A binder for this site on a FadR family transcriptional regulator from Bacillales has to suit two kinds of chemistry at once. A proline-containing loop and nearby helices offer nonpolar surface, but among those groups sit lysines and glutamates, whose charges are costly to bury without a partner.

Target sequence: MENLKLKRRSLVDDVVNLFLKDVEIGLYTYGEKLPSQKELATRYNVSLIVIREALTKLSAVGMISFHQGKGTYLKKSDQGTSVSPDFSSLIFHNISNLLEIVEARQIVERETSSLAAKRRTNQNILEIEKAIDEMKKSLNDYENFAKWDVEFHIAIAKASNNQVLQKIIMLLIDSYRAEVSKFFKIPGIIEKVLKEHESIYHHILNGNSSEASFIMRTHFELPEKVFSVKIAESEN

Starting sequence of the 82-residue minibinder: SKTKEEAKKEFLAKINKKWKEIEKLMKELRKKGGNDEKLKKDIEAIQNAIAEDALKYLDEAIDRELAQETFVKIAAIYFEIN

In silico complex, binder last:
Amino acid sequence: MENLKLKRRSLVDDVVNLFLKDVEIGLYTYGEKLPSQKELATRYNVSLIVIREALTKLSAVGMISFHQGKGTYLKKSDQGTSVSPDFSSLIFHNISNLLEIVEARQIVERETSSLAAKRRTNQNILEIEKAIDEMKKSLNDYENFAKWDVEFHIAIAKASNNQVLQKIIMLLIDSYRAEVSKFFKIPGIIEKVLKEHESIYHHILNGNSSEASFIMRTHFELPEKVFSVKIAESEN
Amino acid sequence: SKTKEEAKKEFLAKINKKWKEIEKLMKELRKKGGNDEKLKKDIEAIQNAIAEDALKYLDEAIDRELAQETFVKIAAIYFEIN
């Protein structure tokens, strides 16, 4: 294995660390435009390629944001932004990340639904039922429906009896809660989603692992298409 | 009893009338710069009726793709007016 790529990543990490130190000492002001990539390359004495990779990492950890036609900005110090990896912050600020999050959720959650059908306890079933009952009470309250949609998916992840997968799903869901809430504002979506949730629940309850997996997989098809439409309209 | 093709024809007949009504209301809304709350509510009411038709179609037929395309069109209109 050639180590050249590892050397570049180490240099990229050094730039990230230097940038974070410069933020800490106040060289860059939160909410303001950063120097150009060329200026940063000169400041840190590295190539433009290294700067672009460093900026990509900084965007991924939620330190900076890219604004088409306006440049790169140091994000406000919200959420108690930290230099350590914050997976939620890493994913949240890129529109293409929304579609990647939906894809990741579909892949993981169809499998945790299958596992839940095999592994659920009575307590797991009560928690899934509670989420469905609360969603049924929230047909006219999209924010509360979205809250219990999150709880439904988390309860299924817990029922998979795999703590690693549960944590991954919680982080993925947490990264786009606001977009999920907005999705439920669209006419007819609450009713459609509730029907799909009831079907998934019934298959988990009855131990129908393949059917639970199939319905969960198709459950994400509409969000993927809808978010693709939203992204295309924002890029106009 | 009812074939998939008959269910599809019935569904399309119902929603095509409603789509034409939405197109008319959308033209009126655009003339007002997108700022008429009564027109937005009237469009939303028709969208809810289309969504109900699509949910019934899903229960009666196996053509899930047509129902999904219907909801995607509902979403596109929602994003335009909101």
């Amino acid at each position: 294995m050639e180590n050249l790529k590892l050397k570049r990543r180490s240099l990229v990490d050094d730039v990230v660390n230097l940038f974070l130190k410069d933020v800490e000492i106040g060289l860059y002001t939160y909410g303001e435009k950063l120097p150009s990539q060329k200026e940063l390359a000169t400041r840190y004495n590295v190539s433009l390629i290294v700067i672009r990779e460093a900026l990509t990492k900084l965007s991924a950890v939620g330190m900076i944001s890219f604004h088409q036609g306006k440049g790169t900005y140091l994000k406000k110090s919200d959420q108690g932004t930290s230099v350590s990896p914050d997976f939620s912050s890493l994913i949240f600020h890129n529109i293409s990340n929304l579609l990647e999050i939906v894809e990741a959720r579909q892949i993981v959650e169809r499998e945790t639904s299958s596992l839940a059908a095999k592994r659920r306890t009575n307590q797991n079933i009560l928690e899934i039922e509670k989420a469905i009952d609360e969603m049924k009470k929230s047909l006219n309250d999209y924010e509360n429906f979205a809250k219990w949609d999150v709880e439904f998916h988390i309860a299924i992840a817990k029922a998979s009896n795999n703590q690693v997968l549960q944590k991954i799903i919680m982080l993925l869901i947490d990264s786009y809660r606001a977009e999920v809430s907005k999705f439920f504002k669209i006419p007819g979506i609450i009713e459609k989603v509730l029907k799909e949730h009831e079907s998934i629940y019934h298959h988990i309850l009855n131990g129908n692992s393949s059917e639970a997996s199939f319905i969960m997989r198709t459950h994400f098809e509409l969000p993927e298409k809808v978010f693709s439409v939203k992204i295309a309209e924002s890029e106009n | 009893s009812k074939t998939k093709e008959e269910a599809k024809k019935e569904f399309l007949a119902k929603i095509n009338k409603k789509w034409k009504e939405i197109e008319k209301l959308m033209k009126e809304l655009r003339k007002k710069g997108g700022n008429d709350e009564k027109l937005k509510k009237d469009i939303e009411a028709i969208q809810n009726a289309i969504a109900e038709d699509a949910l019934k179609y899903l229960d009666e037929a196996i053509d899930r793709e047509l129902a999904q395309e219907t909801f995607v069109k509902i979403a596109a209109i929602y994003f335009e007016i909101n």

All structures and outcomes here come from computation, with no measurement behind them. Each mutant is made from the baseline, meaning the best design so far, and is compared with it.

## N48I

Binder Asn48, on helix 2, only grazes Pro187 and Gly188 in the target's loop. The N48I mutant is predicted to perform on par with the baseline and is not kept. Ile48 merely brushes Pro187, so the added hydrophobicity probably finds little to bury. Elsewhere, binder Leu55 gains contact with target Glu191.

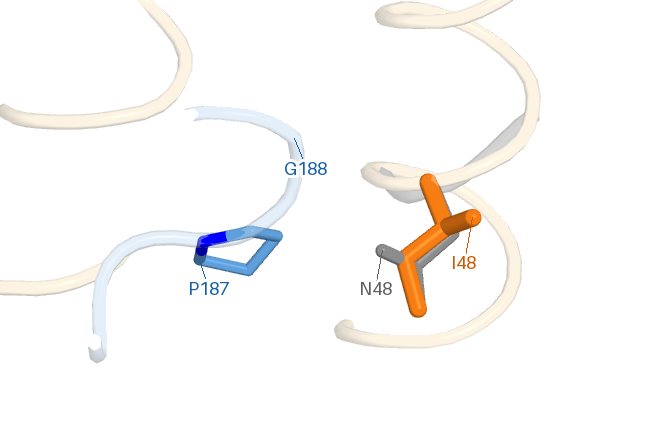
N48I beside target Pro187 and Gly188, with the old side chain in gray, the new one in orange and target residues in blue. Here and below, any dashes link polar atoms that lie close in one sampled model; the text follows the consensus of the predictions, so the two can differ.

## A75Y

Binder Ala75, on helix 3, sits against target Ile186 and Val226. Against the baseline, A75Y loses on predicted affinity. Tyr75 touches the same pair, but binder Phe79 loses contact with both, and the salt bridge from binder Asp59 to target Lys195 opens. The large ring seems to crowd out its neighbor.

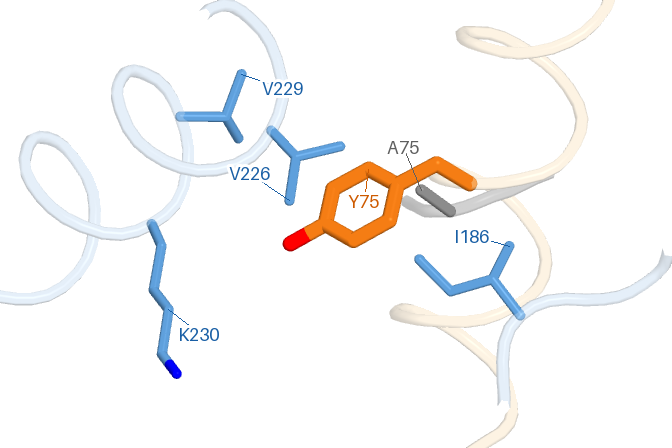
A75Y with target Ile186, Val226, Val229 and Lys230.

## F79N

Binder Phe79, on helix 3, covers target Ile186, Val226 and Lys230. Modelled in complex with the target, F79N is seemingly no different as a binder, and Phe79 stays. Asn79 makes no lasting contact with the target, which suggests that the ring contributes less than its contacts imply.

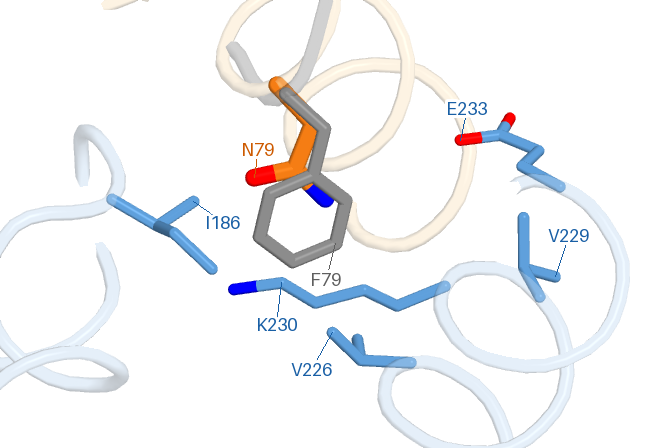
F79N with target Ile186, Val226, Val229, Lys230 and Glu233.

## A75L

Leucine replaces binder Ala75, whose methyl group meets target Ile186 and Val226. Predicted binding deteriorates sharply versus the baseline. The mutant cannot be placed reliably on the target, so its contacts are unknown. Together with A75Y, the result suggests a space too tight for a large side chain.

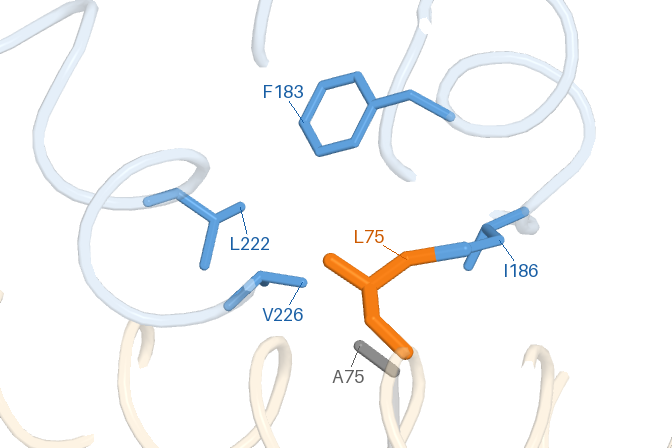
A75L with target Phe183, Ile186, Leu222 and Val226.

## A51M

Binder Ala51, on helix 2, lies just within reach of target Pro187 and Gly188. In the computed complex, A51M binds far less favorably than the baseline. No trustworthy arrangement of the two chains emerges. One possibility is that methionine is too long to fit between the helix and the target's loop.

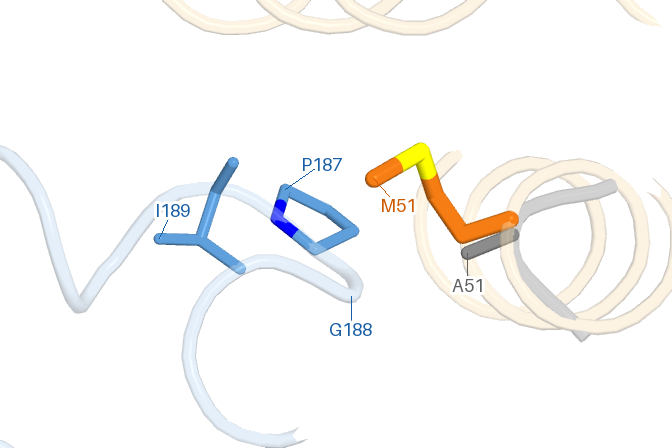
A51M with target Pro187, Gly188 and Ile189.

## A51N

The same binder alanine, in light contact with target Pro187 and Gly188, becomes a polar asparagine. A51N is predicted to perform worse than the baseline. Asn51 does rest against Gly188, but its extra bulk, or the cost of stripping water from its amide, may outweigh that contact. Ala51 stays.

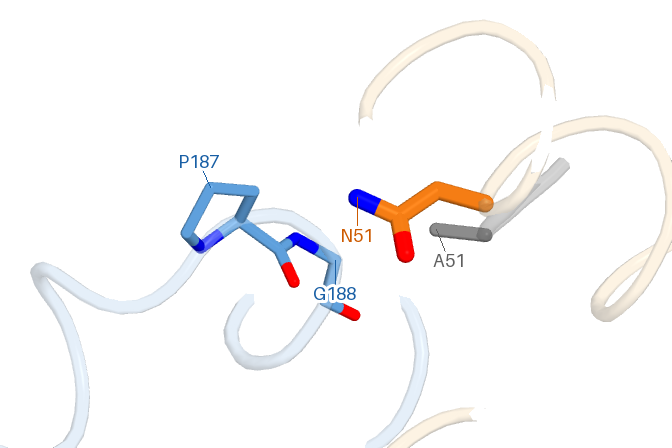
A51N with target Pro187 and Gly188.

## I74Y

Binder Ile74, on helix 3, leans on target Pro187. I74Y loses heavily to the baseline on predicted affinity. The modelled complex is too uncertain for its contacts to explain why, though a long, rigid tyrosine may not fit where isoleucine meets the proline.

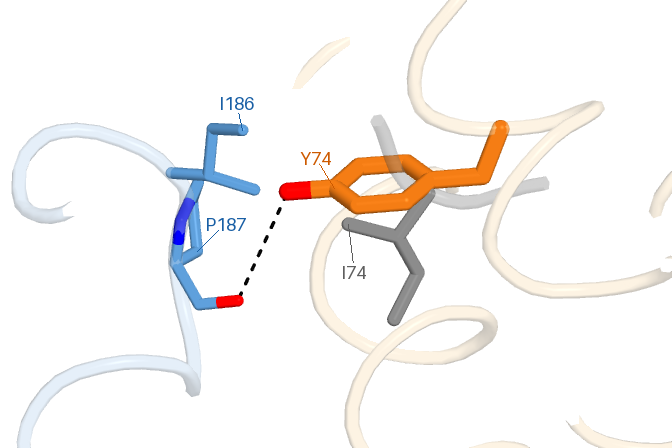
I74Y with target Ile186 and Pro187.

## N48Y

Tyrosine replaces binder Asn48, which skims target Pro187 and Gly188. Modelled with the target, N48Y appears to be a stronger binder, and it becomes the baseline. Tyr48 settles against Pro187, and aromatic rings generally pair well with proline. Binder Leu55 also reaches target Glu191, but that happens in neutral and weaker mutants too, so the ring is the likelier cause.

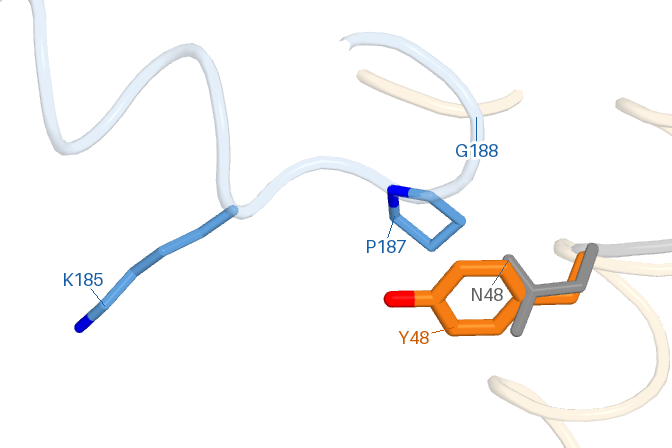
N48Y with target Lys185, Pro187 and Gly188.

## Y48M

Binder Tyr48, resting on target Pro187, becomes a flexible methionine. Predicted binding holds steady versus the baseline, and Tyr48 is carried forward. Met48 lies against both Pro187 and Gly188. Aromaticity therefore seems optional, and what may matter is enough reach to cover the loop, which asparagine and isoleucine lack.

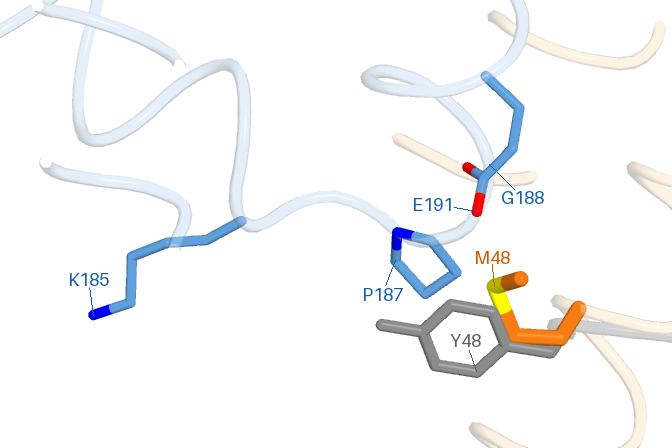
Y48M with target Lys185, Pro187, Gly188 and Glu191.

## F71S

Binder Phe71, on helix 3, spans target Gly188, Lys192 and Leu222. In the computed complex, F71S binds about as favorably as the baseline and is not kept. Ser71 retains only Leu222. Binder Leu55 loses target Lys192, and binder Asp59 loses its salt bridge to target Lys195. A new hydrogen bond from binder Gln68 to target Lys225 may compensate in part, but the contacts do not fully explain the tie.

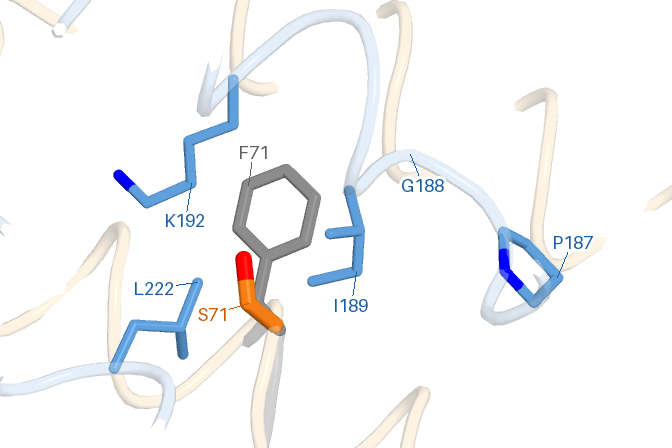
F71S with target Pro187, Gly188, Ile189, Lys192 and Leu222.

## E52M

Binder Glu52, on helix 2, has no consistent contact with the target. E52M is predicted to perform better than the baseline and is carried forward with N48Y. Met52 lies along target Glu191, and binder Glu44 now touches target Pro187. The mutation plausibly removes repulsion between two glutamates while adding nonpolar contact with the carbon chain of Glu191.

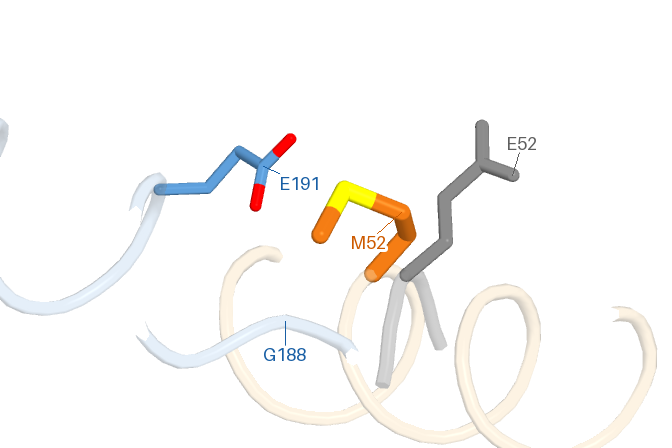
E52M with target Gly188 and Glu191.

## R64H

Binder Arg64, on helix 3, touches target Thr218 and forms a salt bridge with target Glu221. R64H ties with the baseline on predicted affinity, so Arg64 stays. His64 has no stable partner, and binder Gln68 shifts from target Glu221 to Leu222. The salt bridge may be worth little overall, as is common when water competes for both charges.

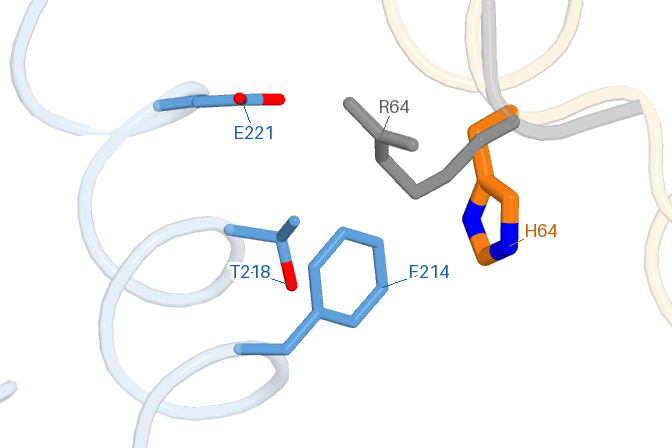
R64H with target Phe214, Thr218 and Glu221.

## F71V

Valine replaces binder Phe71, the ring that contacts target Gly188, Lys192 and Leu222. Modelled in the complex, F71V appears to be a much weaker binder. Val71 keeps only Leu222, which binder Gln68 now also touches, and binder Glu44 leaves target Pro187. Loss of the ring alone cannot explain this, since serine is tolerated, although on a baseline without E52M. Valine's branching close to the backbone may suit this helical position poorly.

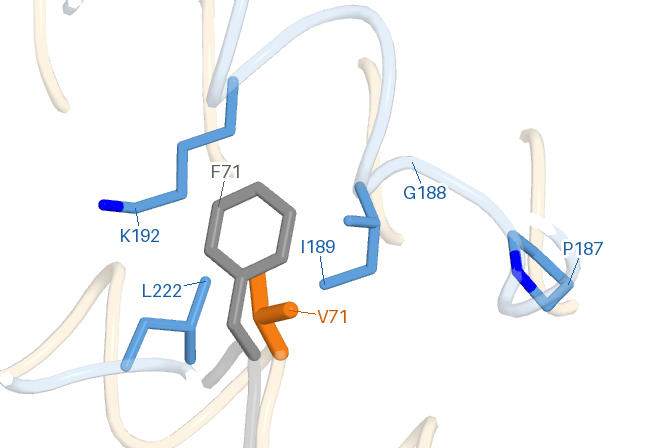
F71V with target Pro187, Gly188, Ile189, Lys192 and Leu222.

## Q68N

In the current baseline, binder Gln68 on helix 3 lies against target Glu221 and Lys225. In the computed complex, Q68N binds more favorably and becomes the new baseline. Asn68 keeps the Lys225 contact and hydrogen-bonds to Glu221, probably because the shorter side chain positions its amide better. Binder Arg64 adds packing against Glu221, while target Lys195 trades its salt bridge with binder Asp59 for a hydrogen bond to the backbone of binder Leu55.

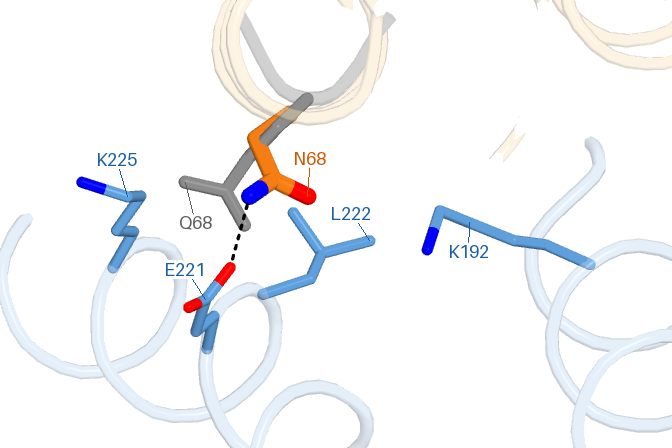
Q68N with target Lys192, Glu221, Leu222 and Lys225.

## A49K

Binder Ala49, on helix 2, does not engage the target. With A49K, predicted binding is essentially unchanged from the baseline, and the mutation is not kept. Lys49 finds no partner either, so its charge probably stays in solvent. Target Lys195 switches back from binder Leu55 to Asp59, and binder Arg64 loses its added packing, at no evident cost.

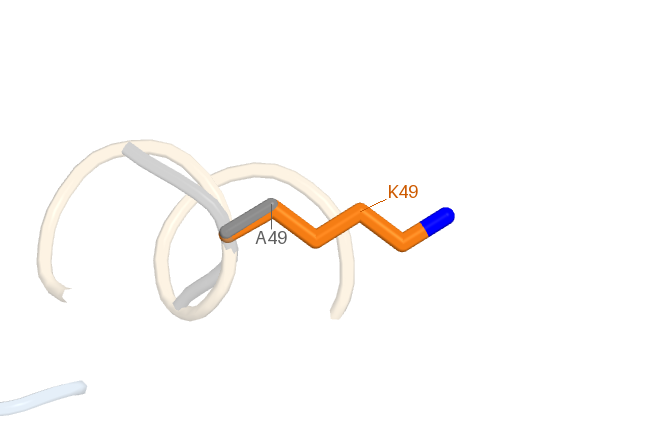
A49K, with no target residue near enough to be drawn.

## L55Y

Binder Leu55, on helix 2, nestles against target Glu191 and Lys192, and its backbone hydrogen-bonds to target Lys195. L55Y is predicted to perform worse than the baseline. Tyr55 gives up those interactions and simply rests on Lys195. Binder Glu44 and Asn68 also lose contact with target Pro187 and Lys225, respectively, suggesting that the larger ring disturbs the fit well beyond its own position.

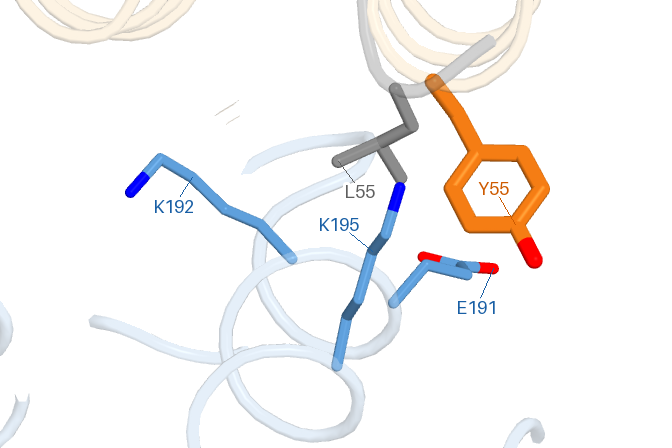
L55Y with target Glu191, Lys192 and Lys195.

## D36S

Binder Asp36 sits in a loop, without any persistent target contact. D36S ties with the baseline on predicted affinity and is not kept. Ser36 likewise stays off the target, which probably accounts for the tie. A salt bridge appears between binder Glu60 and target Lys195 but brings no evident benefit.

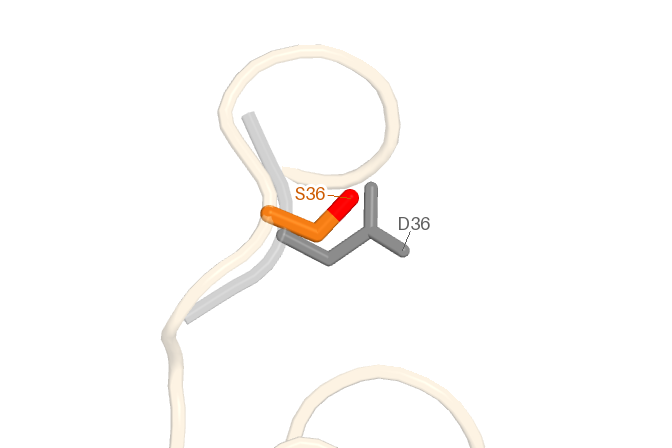
D36S, with no target residue close enough to appear.

## The final design

The best design overall is N48Y+E52M+Q68N. It is predicted to bind far better than the starting design, and its interface is modelled with confidence. In this complex, binder Tyr48 lies against target Gly188 and Glu191 rather than Pro187, and it hydrogen-bonds to Glu191.

Final sequence: SKTKEEAKKEFLAKINKKWKEIEKLMKELRKKGGNDEKLKKDIEAIQYAIAMDALKYLDEAIDRELANETFVKIAAIYFEIN

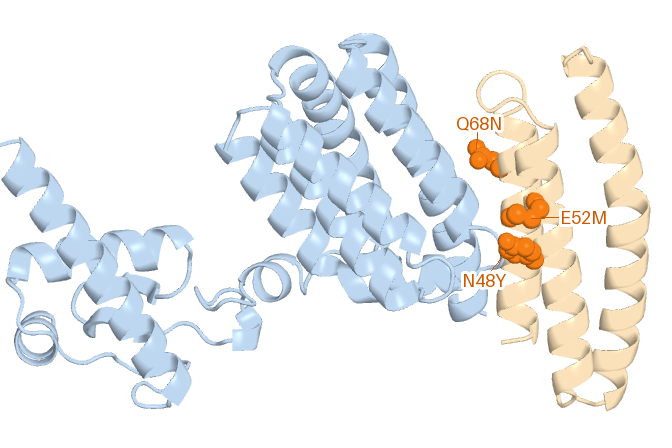
The whole final complex, with the target in pale blue, the binder in pale orange and the side chains of N48Y+E52M+Q68N as orange spheres.

## What this target wants from a binder

The predictions favor a close fit around the target's Ile186–Gly188 loop. Binder Glu44, Gln47, Ile74 and Tyr78 all meet target Pro187, though only Ile74 is varied here, and it fares far better than tyrosine. Alanine is preferred at binder positions 51 and 75, where every larger residue tried weakens predicted binding.

Around target Glu191, the predictions favor long, uncharged side chains on binder helix 2: tyrosine or methionine at 48, methionine in place of glutamate at 52, and leucine at 55. On helix 3, they favor a short amide at 68 that can hydrogen-bond to target Glu221. Phenylalanine is the safest choice at binder position 71, given the mixed results of replacing it.

Binder positions 36, 49, 64 and 79 tolerate the mutations tried, and salt bridges come and go without tracking predicted affinity. The things to avoid in the binder are added bulk at 51 and 75, tyrosine at 55 or 74, valine at 71 and, probably, a negative charge facing target Glu191.